The starting design was a 121-residue nanobody directed at a DUF1877 domain-containing protein.

Target sequence: MGMYAMYQEVKEEDFKKLLESDDFFETIEELEEKDGTELCDIDKMWDALHFLINGLSAIHGTPEDNLLSEFIIGSENFNDEAEEFARYIPTEKVIEISKKLNEINFQDYLKDFDMTNFAENGIYPDIWDYEEEREEIMEELSEHFETLKEFYNKVAENKNIVVVTIG

Starting nanobody sequence: QVQLVESGGGLVQAGGSLRLSCAASGFTSGYLVPRWYRQAPGKEREWVAAINEKTGKTYYADSVKGRFTISRDNAKNTVYLQMNSLKPEDTAVYYCNVLFVTGSGRMLEYWGQGTQVTVSA

Structure prediction before any mutation:
């Protein structure tokens, strides 16, 4: 039970199928099974990572053209009536994100890690009163950042699209 | 059936004010994070403001901070955007958006149809 963030590489040639699909999630699952493309999962920690880096929960929104928000929650809508949360990131922006992620020092963000501040801002998941787990949480955030950075580096090299789903 | 209906758009002179409304219906148990977005001609859709139903906190894009106020009326299930000191660059279609976090932990997103705001010089 929980809201998981999934990141899926989609080849540009297959992306048109997603845009034209009557059933987005069936189509995305078919593409995943068929192509053996890159896949990344950062579990429930997507909002925590977003808040740590951006100072704002992803569910409240961020200014446009913020690569450090977009690599977590995506950049573009598929349509105006989508019910399940889904976004995509076009190829050129995936490349920009890859460059940006390689330039940042994630440890600089962790120095400001304050679980009380996370709790006060209602950051999902609601785990911020377990102070004894502070170091394990910091390690988990670091591991997810590195895994997601590596994912973006591979997709950028392949010159493909990223689809982000949270749910 | 979930439905979001925006109203209150129109034509206004620079320096003027408008109040947008978004009537929300059809939501079950859970909580809402109402948001406002806007899209100017030839530009990407941008986030404007949000209010968290659970915490009561409000959030704003830098470009509107101090001029716009998001609020809600739980009894009417309506979200408002009070827009003051309007500028020509505020001209856009304004969209109501709701993230709905269900009791079971699903996250769903709904968009309204949009309402046009035009600010003349």
């Amino acid at each position: 039970m929980g809201m998981y963030a999934m990141y899926q590489e989609v080849k540009e040639e297959d992306f048109k199928k997603l845009l034209e699909s009557d059933d987005f999630f069936e189509t995305i699952e078919e593409l995943e099974e068929k192509d053996g493309t890159e896949l990344c999962d950062i579990d429930k920690m997507w909002d925590a990572l977003h808040f740590l880096i951006n100072g704002l929960s992803a569910i409240h929104g961020t200014p446009e053209d913020n690569l450090l928000s977009e690599f977590i929650i995506g950049s573009e809508n598929f349509n105006d009536e989508a019910e399940e949360f889904a976004r995509y990131i076009p190829t050129e922006k995936v490349i920009e994100i890859s460059k940006k992620l390689n330039e940042i020092n994630f440890q600089d963000y962790l120095k400001d890690f304050d679980m009380t501040n996370f709790a006060e801002n209602g950051i999902y998941p609601d785990i911020w009163d377990y102070e004894e787990e502070r170091e394990e949480i910091m390690e988990e955030l670091s591991e997810h950042f590195e895994t997601l950075k590596e994912f973006y580096n591979k997709v950028a090299e392949n010159k493909n699209i990223v689809v982000v789903t949270i749910g | 059936q979930v439905q979001l209906v925006e109203s209150g758009g129109g034509l206004v002179q620079a320096g003027g004010s408008l109040r947008l409304s978004c009537a929300a219906s059809g939501f079950t148990s859970g909580y809402l994070v109402p948001r406002w977005y806007r899209q100017a001609p030839g530009k990407e859709r941008e986030w404007v403001a949000a209010i968290n139903e659970k915490t009561g906190k409000t959030y704003y894009a830098d470009s509107v901070k101090g001029r716009f106020t998001i609020s809600r009326d739980n009894a009417k299930n309506t979200v408002y955007l009070q827009m003051n000191s309007l500028k020509p660059e505020d001209t856009a279609v304004y969209y109501c958006n709701v993230l709905f976090v269900t009791g079971s932990g699903r996250m769903l997103e709904y968009w309204g149809q949009g309402t046009q705001v035009t600010v003349s010089a």

Residues are numbered sequentially along each chain, not by an antibody scheme. The binder's CDR1, CDR2 and framework Trp47 gathered around a target loop bearing Ile59 and His60. Its CDR3 lay across the target's hydrophobic Met3, Trp46, Phe85 and Ile166 and the charged Glu83, Glu84 and Arg87.

All structures, and every verdict on whether binding rose, fell or held, were computed rather than measured. Each round modified the current lead, and only improvements were carried forward.

## Round 1: L108H

The binder's Leu108, in CDR3, rested against target Glu83 and Glu84. With L108H, the binder was predicted to hold the target less firmly. Histidine gained a hydrogen bond to the Glu83 backbone but lost Glu84, suggesting that the bond did not repay the lost packing.

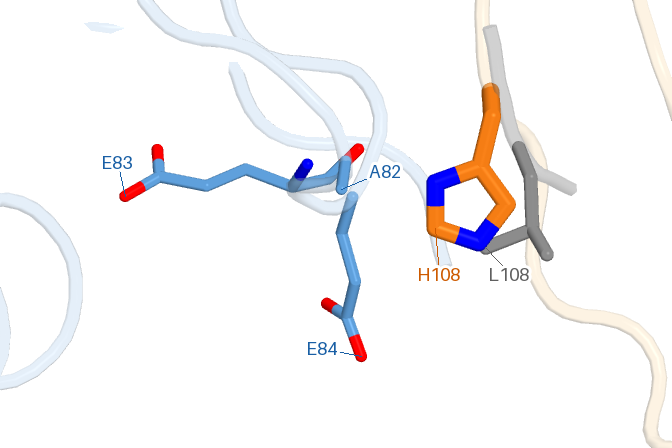
L108H beside target Glu83 and Glu84, with the old side chain gray, the new one orange and target residues blue. Throughout, dashed lines are the polar contacts of just the one model drawn; the text goes by what most predictions agree on, which may be fewer bonds.

## Round 2: Y110L

Tyr110 in CDR3 leaned on target Glu83. The model indicated essentially unaltered binding for Y110L. Leucine touched target Ala82 instead, and binder Glu109 gained a hydrogen bond to target Asn77, apparently an even trade.

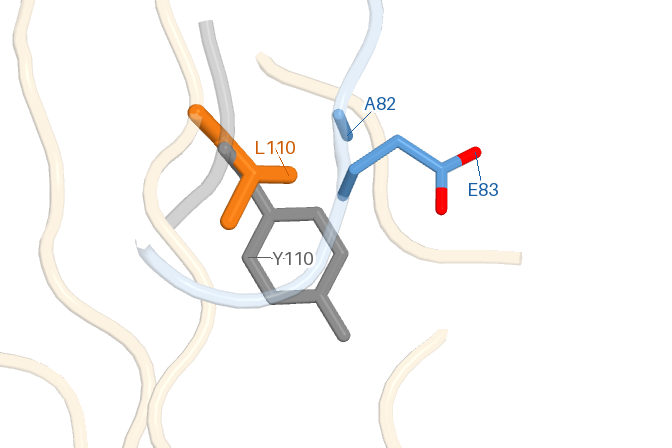
Y110L near target Ala82 and Glu83.

## Round 3: L108Y

L108Y put an aromatic ring where the binder's leucine met target Glu83 and Glu84. Predicted affinity stood about level with that of the current lead. Tyrosine kept both contacts, so its extra bulk seemed to add little.

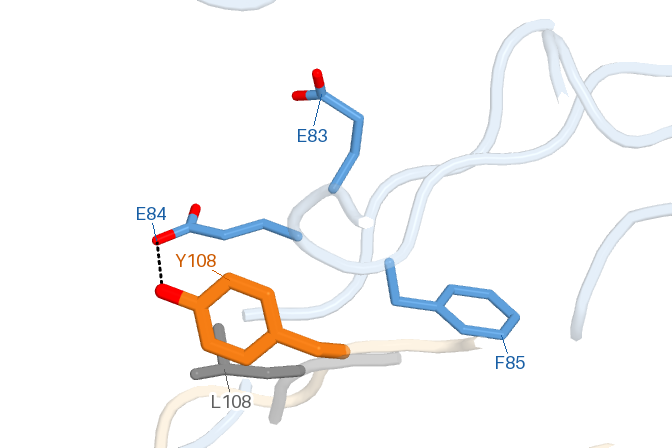
L108Y with target Glu83, Glu84 and Phe85.

## Round 4: Y59H

Tyr59 in CDR2 lay against target Leu56 and His60. With Y59H, the modelled binder held on about as firmly. Histidine preserved both contacts and added a hydrogen bond to His60, without evident benefit.

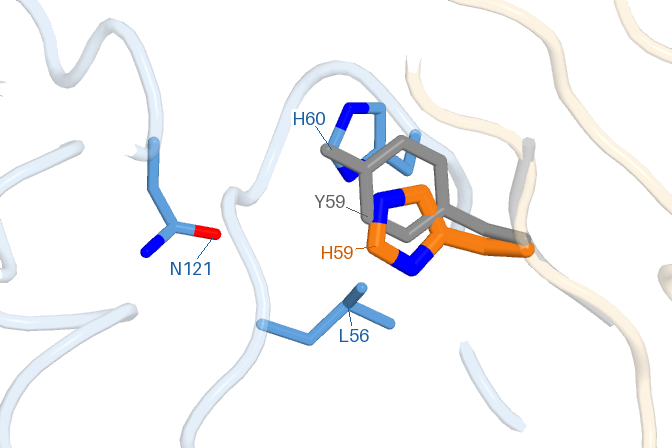
Y59H beside target Leu56 and His60.

## Round 5: R106Y/E109D

In CDR3, Arg106 formed a salt bridge with target Glu84, while Glu109 paired with target Arg87, touched Phe85 and bonded backbone to backbone with Glu83. The model reported impaired binding for R106Y/E109D. Tyr106 found no stable partner, whereas Asp109 retained the glutamate's contacts. The lost bridge or the shorter acid could have contributed, but neither was tested alone.

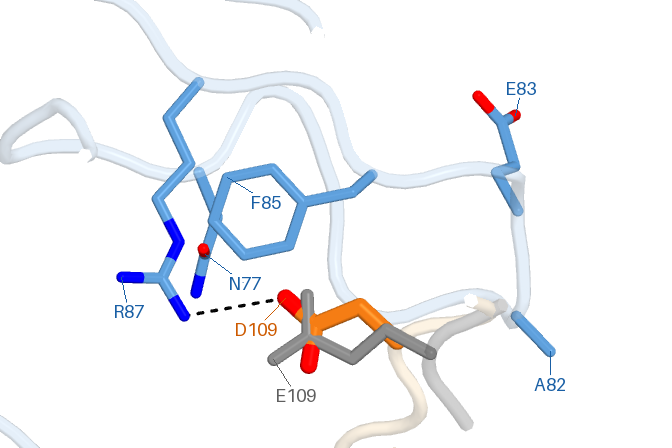
E109D among target Glu83, Phe85 and Arg87.

## Round 6: M107L

Met107 in CDR3 sat among target Met3, Trp46, Phe85 and Ile166. Computed affinity after M107L rose above that of the current lead, and the substitution was kept. Leucine reached the same residues and gained a backbone hydrogen bond with Phe85. Its less flexible side chain may have settled the loop against this hydrophobic patch.

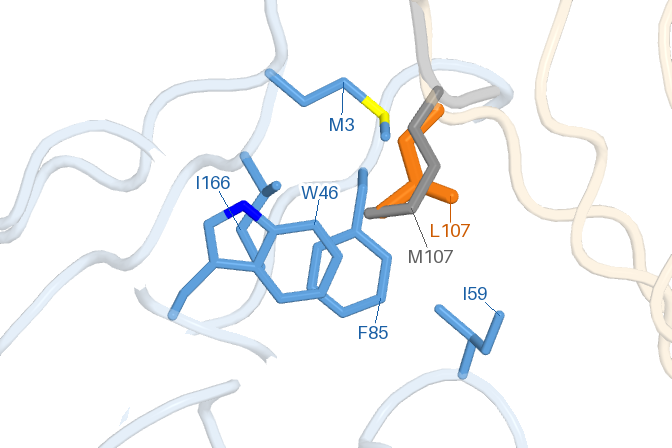
M107L against target Met3, Trp46, Phe85 and Ile166.

## Round 7: L108F

In the new lead, Leu108 still touched target Glu83 and Glu84. With L108F, the binder was expected to grip about as firmly. Phenylalanine maintained both contacts, as tyrosine had, suggesting that covering the pair mattered more than the exact side chain.

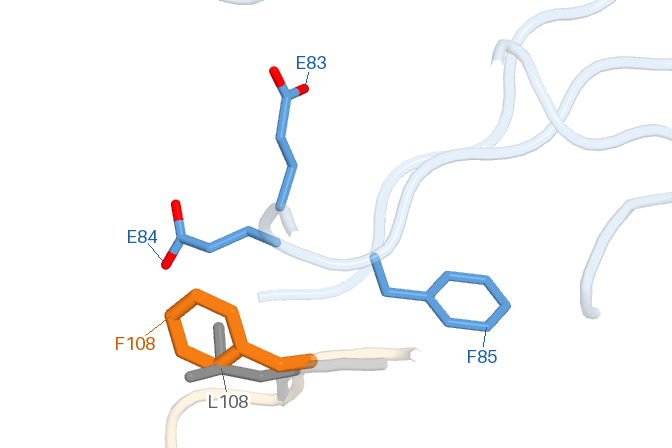
L108F with target Glu83, Glu84 and Phe85.

## Round 8: Y59L/L107V

Binder Tyr59 contacted target Leu56 and His60, and binder Leu107 occupied the hydrophobic patch. Modelling of Y59L/L107V gave severely impaired binding. The nanobody could not be placed reliably, leaving no contacts to interpret. Valine may have been too short for the patch, though Y59L could share the blame.

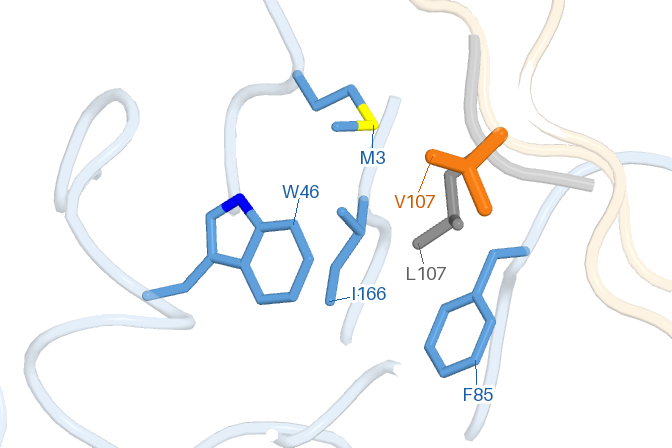
L107V with target Met3, Trp46, Phe85 and Ile166.

## Round 9: R35Y/G103S

Arg35 in CDR1 hydrogen-bonded to the backbone of target Ile59, close to the like-charged Arg87; Gly103 in CDR3 had no lasting contact. Predicted affinity after R35Y/G103S fell far below that of the current lead. Tyr35 bonded to the Ile59 and His60 backbones, but binder Trp47 lost its hold on His60. The ring may have displaced Trp47, or serine may have distorted CDR3.

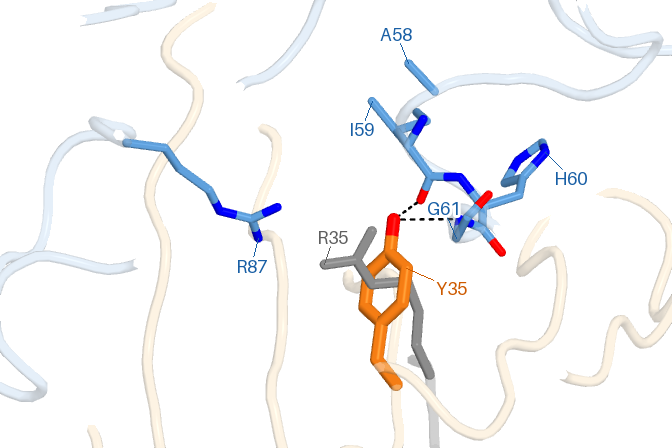
R35Y beside target Ile59, His60, Gly61 and Arg87.

## Round 10: E109W

Binder Glu109 engaged target Glu83, Phe85 and Arg87. With E109W, the binder was predicted to hold far less firmly, and no dependable binding arrangement emerged. Replacing Arg87's salt-bridge partner with a bulky neutral ring probably cost both attraction and fit.

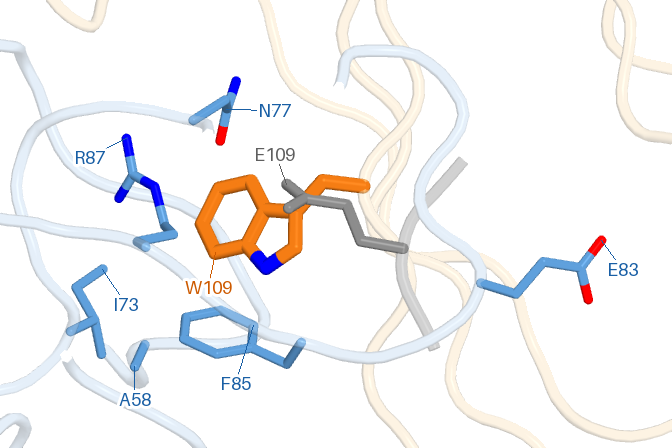
E109W among target Glu83, Phe85 and Arg87.

## Round 11: L107F

L107F enlarged the binder residue nestled against target Met3, Trp46, Phe85 and Ile166. The model returned greatly weakened binding and no trustworthy placement. The patch had accepted methionine and leucine, so it probably lacked room for a rigid ring.

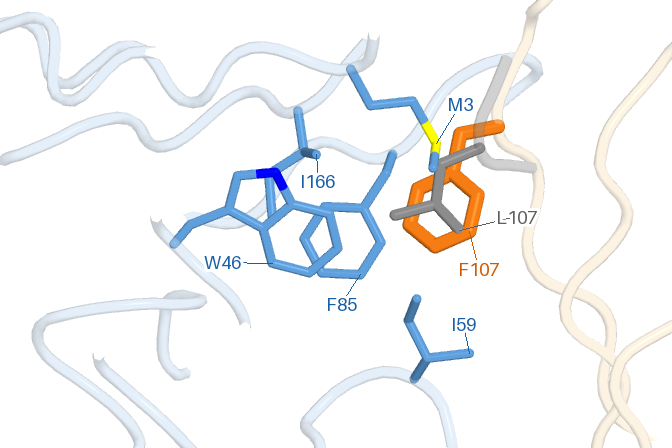
L107F with target Met3, Trp46, Phe85 and Ile166.

## Round 12: Y59Q

Y59Q removed the binder's ring from target Leu56 and His60. Computed affinity remained roughly level with that of the current lead. Glutamine only grazed those residues, implying that close packing here contributed little.

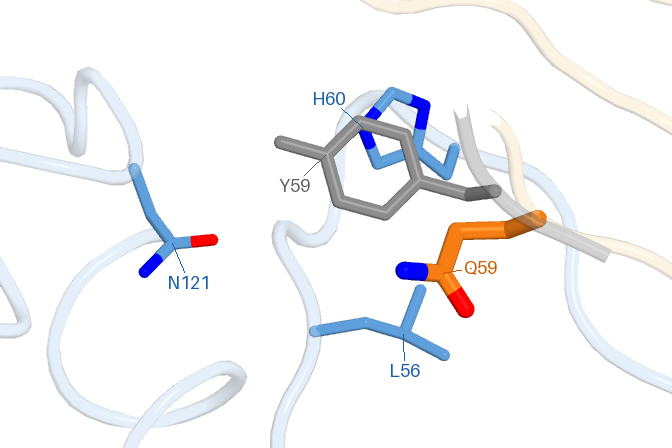
Y59Q near target Leu56 and His60.

## Round 13: V33D

Val33 in CDR1 pressed against target Ile59 and His60. With V33D, the predicted grip was much weaker, and the binder's position became uncertain. Burying a charge against isoleucine would strip away its water with little compensation, a likely cause.

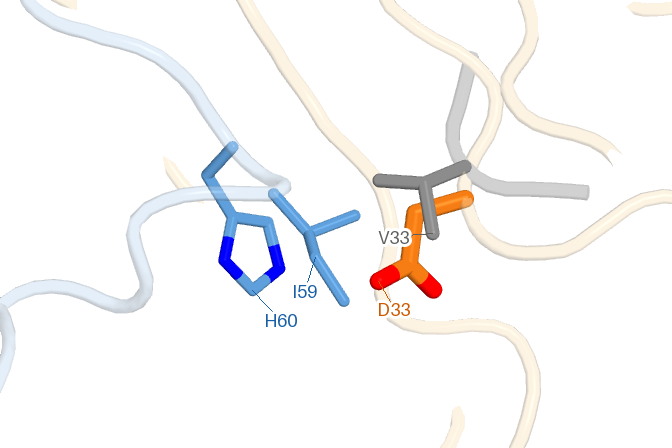
V33D beside target Ile59 and His60.

## Round 14: N52D

Asn52 in CDR2 touched and hydrogen-bonded to target His60. The model showed improved binding for N52D, which joined M107L in the lead. Aspartate kept both interactions, and its charge may have made it a stronger partner for the histidine ring. Elsewhere, binder Trp111 gained a hydrogen bond to target Asn77, while CDR3 lost its packing against Met3.

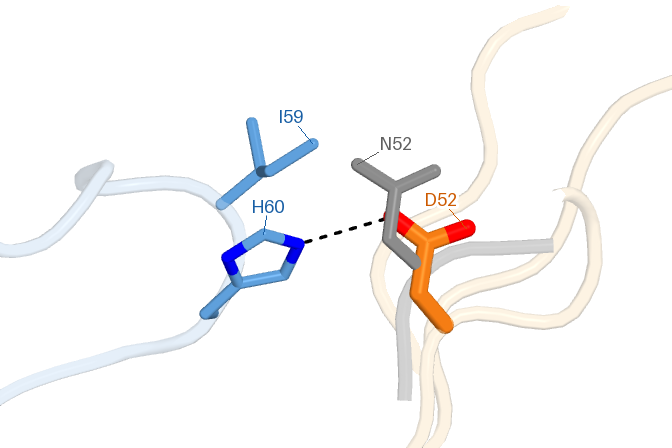
N52D beside target Ile59 and His60.

## Round 15: L99W/L107V

In CDR3, Leu99 spanned target Ile59 and Phe85, while Leu107 contacted Phe85 and Ile166. Expected affinity after L99W/L107V lay far below that of the current lead. No reliable complex was obtained. Crowding by tryptophan, poor filling by valine, or both could have been responsible.

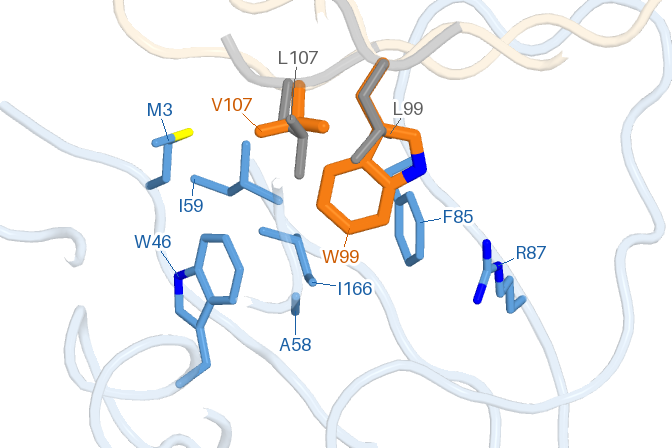
L99W/L107V with target Ile59, Phe85 and Ile166.

## Round 16: Y59F/L108A

Binder Tyr59 met target Leu56 and His60, and binder Leu108 covered target Glu83 and Glu84. With Y59F/L108A, the modelled binder held less firmly. Phe59 kept its contacts, but Ala108 no longer reached Glu84. The parallel with L108H pointed to the alanine, although it was not tested separately.

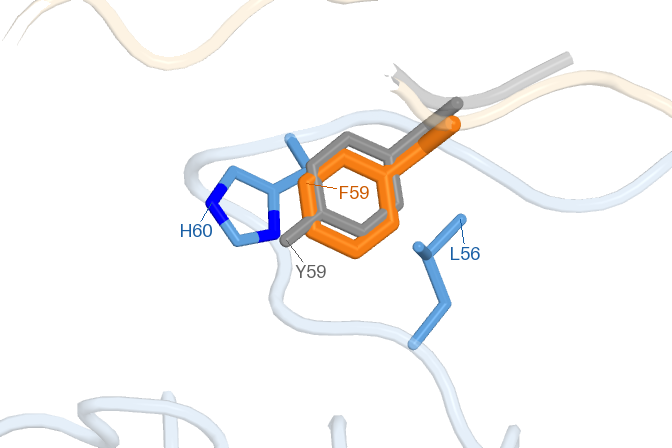
Y59F beside target Leu56 and His60.

## Round 17: D52L/L107V

Binder Asp52 hydrogen-bonded to target His60, and binder Leu107 lay on target Phe85 and Ile166. The calculation for D52L/L107V gave sharply impaired binding, with no convincing placement. Leucine could not supply aspartate's hydrogen bond, which may have mattered. Every pair containing L107V had fared badly, casting suspicion on valine without isolating it.

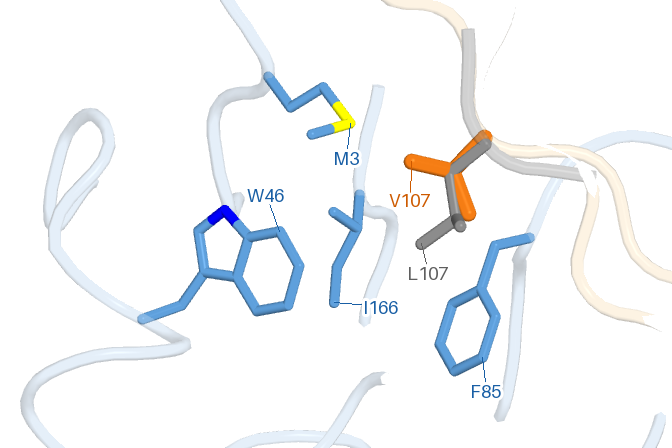
L107V near target Trp46, Phe85 and Ile166.

## Round 18: G105E/R106Q

In CDR3, Gly105 brushed target Met3, while Arg106 lay against target Glu84 in a salt bridge. Predicted affinity after G105E/R106Q stood above that of the current lead, and both substitutions were kept. Glu105 lightly touched target Met1, Gly2, Met3 and Tyr124, Gln106 skimmed Met3 and Glu84, and binder Val101 regained Met3. These contacts did not clearly explain the gain, and neither substitution could be credited alone.

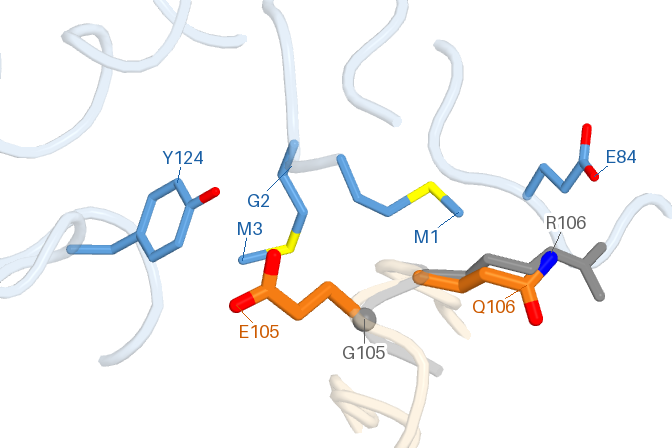
G105E/R106Q near target Met1, Gly2, Met3, Glu84 and Tyr124.

## The resulting design

The best design carried N52D/G105E/R106Q/M107L. It was predicted to bind far better than the starting nanobody, with a confidently modelled interface.

Final nanobody sequence: QVQLVESGGGLVQAGGSLRLSCAASGFTSGYLVPRWYRQAPGKEREWVAAIDEKTGKTYYADSVKGRFTISRDNAKNTVYLQMNSLKPEDTAVYYCNVLFVTGSEQLLEYWGQGTQVTVSA

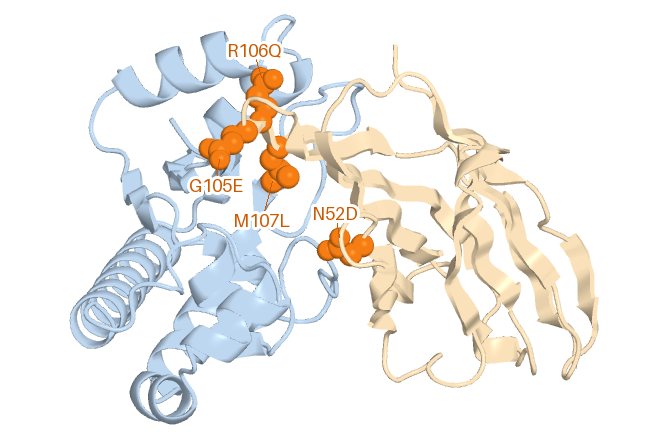
The final complex, with the target pale blue, the binder pale orange and the substituted side chains as orange spheres.

The predictions favored a binder that gripped two neighboring regions. At the target's Ile59 and His60 loop, they favored a small hydrophobic residue at binder position 33 and aspartate at 52, with Arg35 and Trp47 bonding to the loop's backbone. Placement of charge mattered, since the same aspartate was very costly at 33. Binder position 59 was more forgiving, accepting histidine or glutamine.

Around target Phe85, the preferred binder had leucine at 107, retained Leu99, and offered Glu109 to target Arg87. Position 108 did best with leucine, phenylalanine or tyrosine, each covering target Glu83 and Glu84. Binder Glu105 and Gln106 were favored as a pair, even at the price of a salt bridge.

The predictions argued most clearly against a buried acid at 33, bulky rings at 107 or 109, and histidine at 108. Tyrosine at 35, leucine at 52, tryptophan at 99, valine at 107 and alanine at 108 also looked unfavorable, though each was seen only alongside another substitution.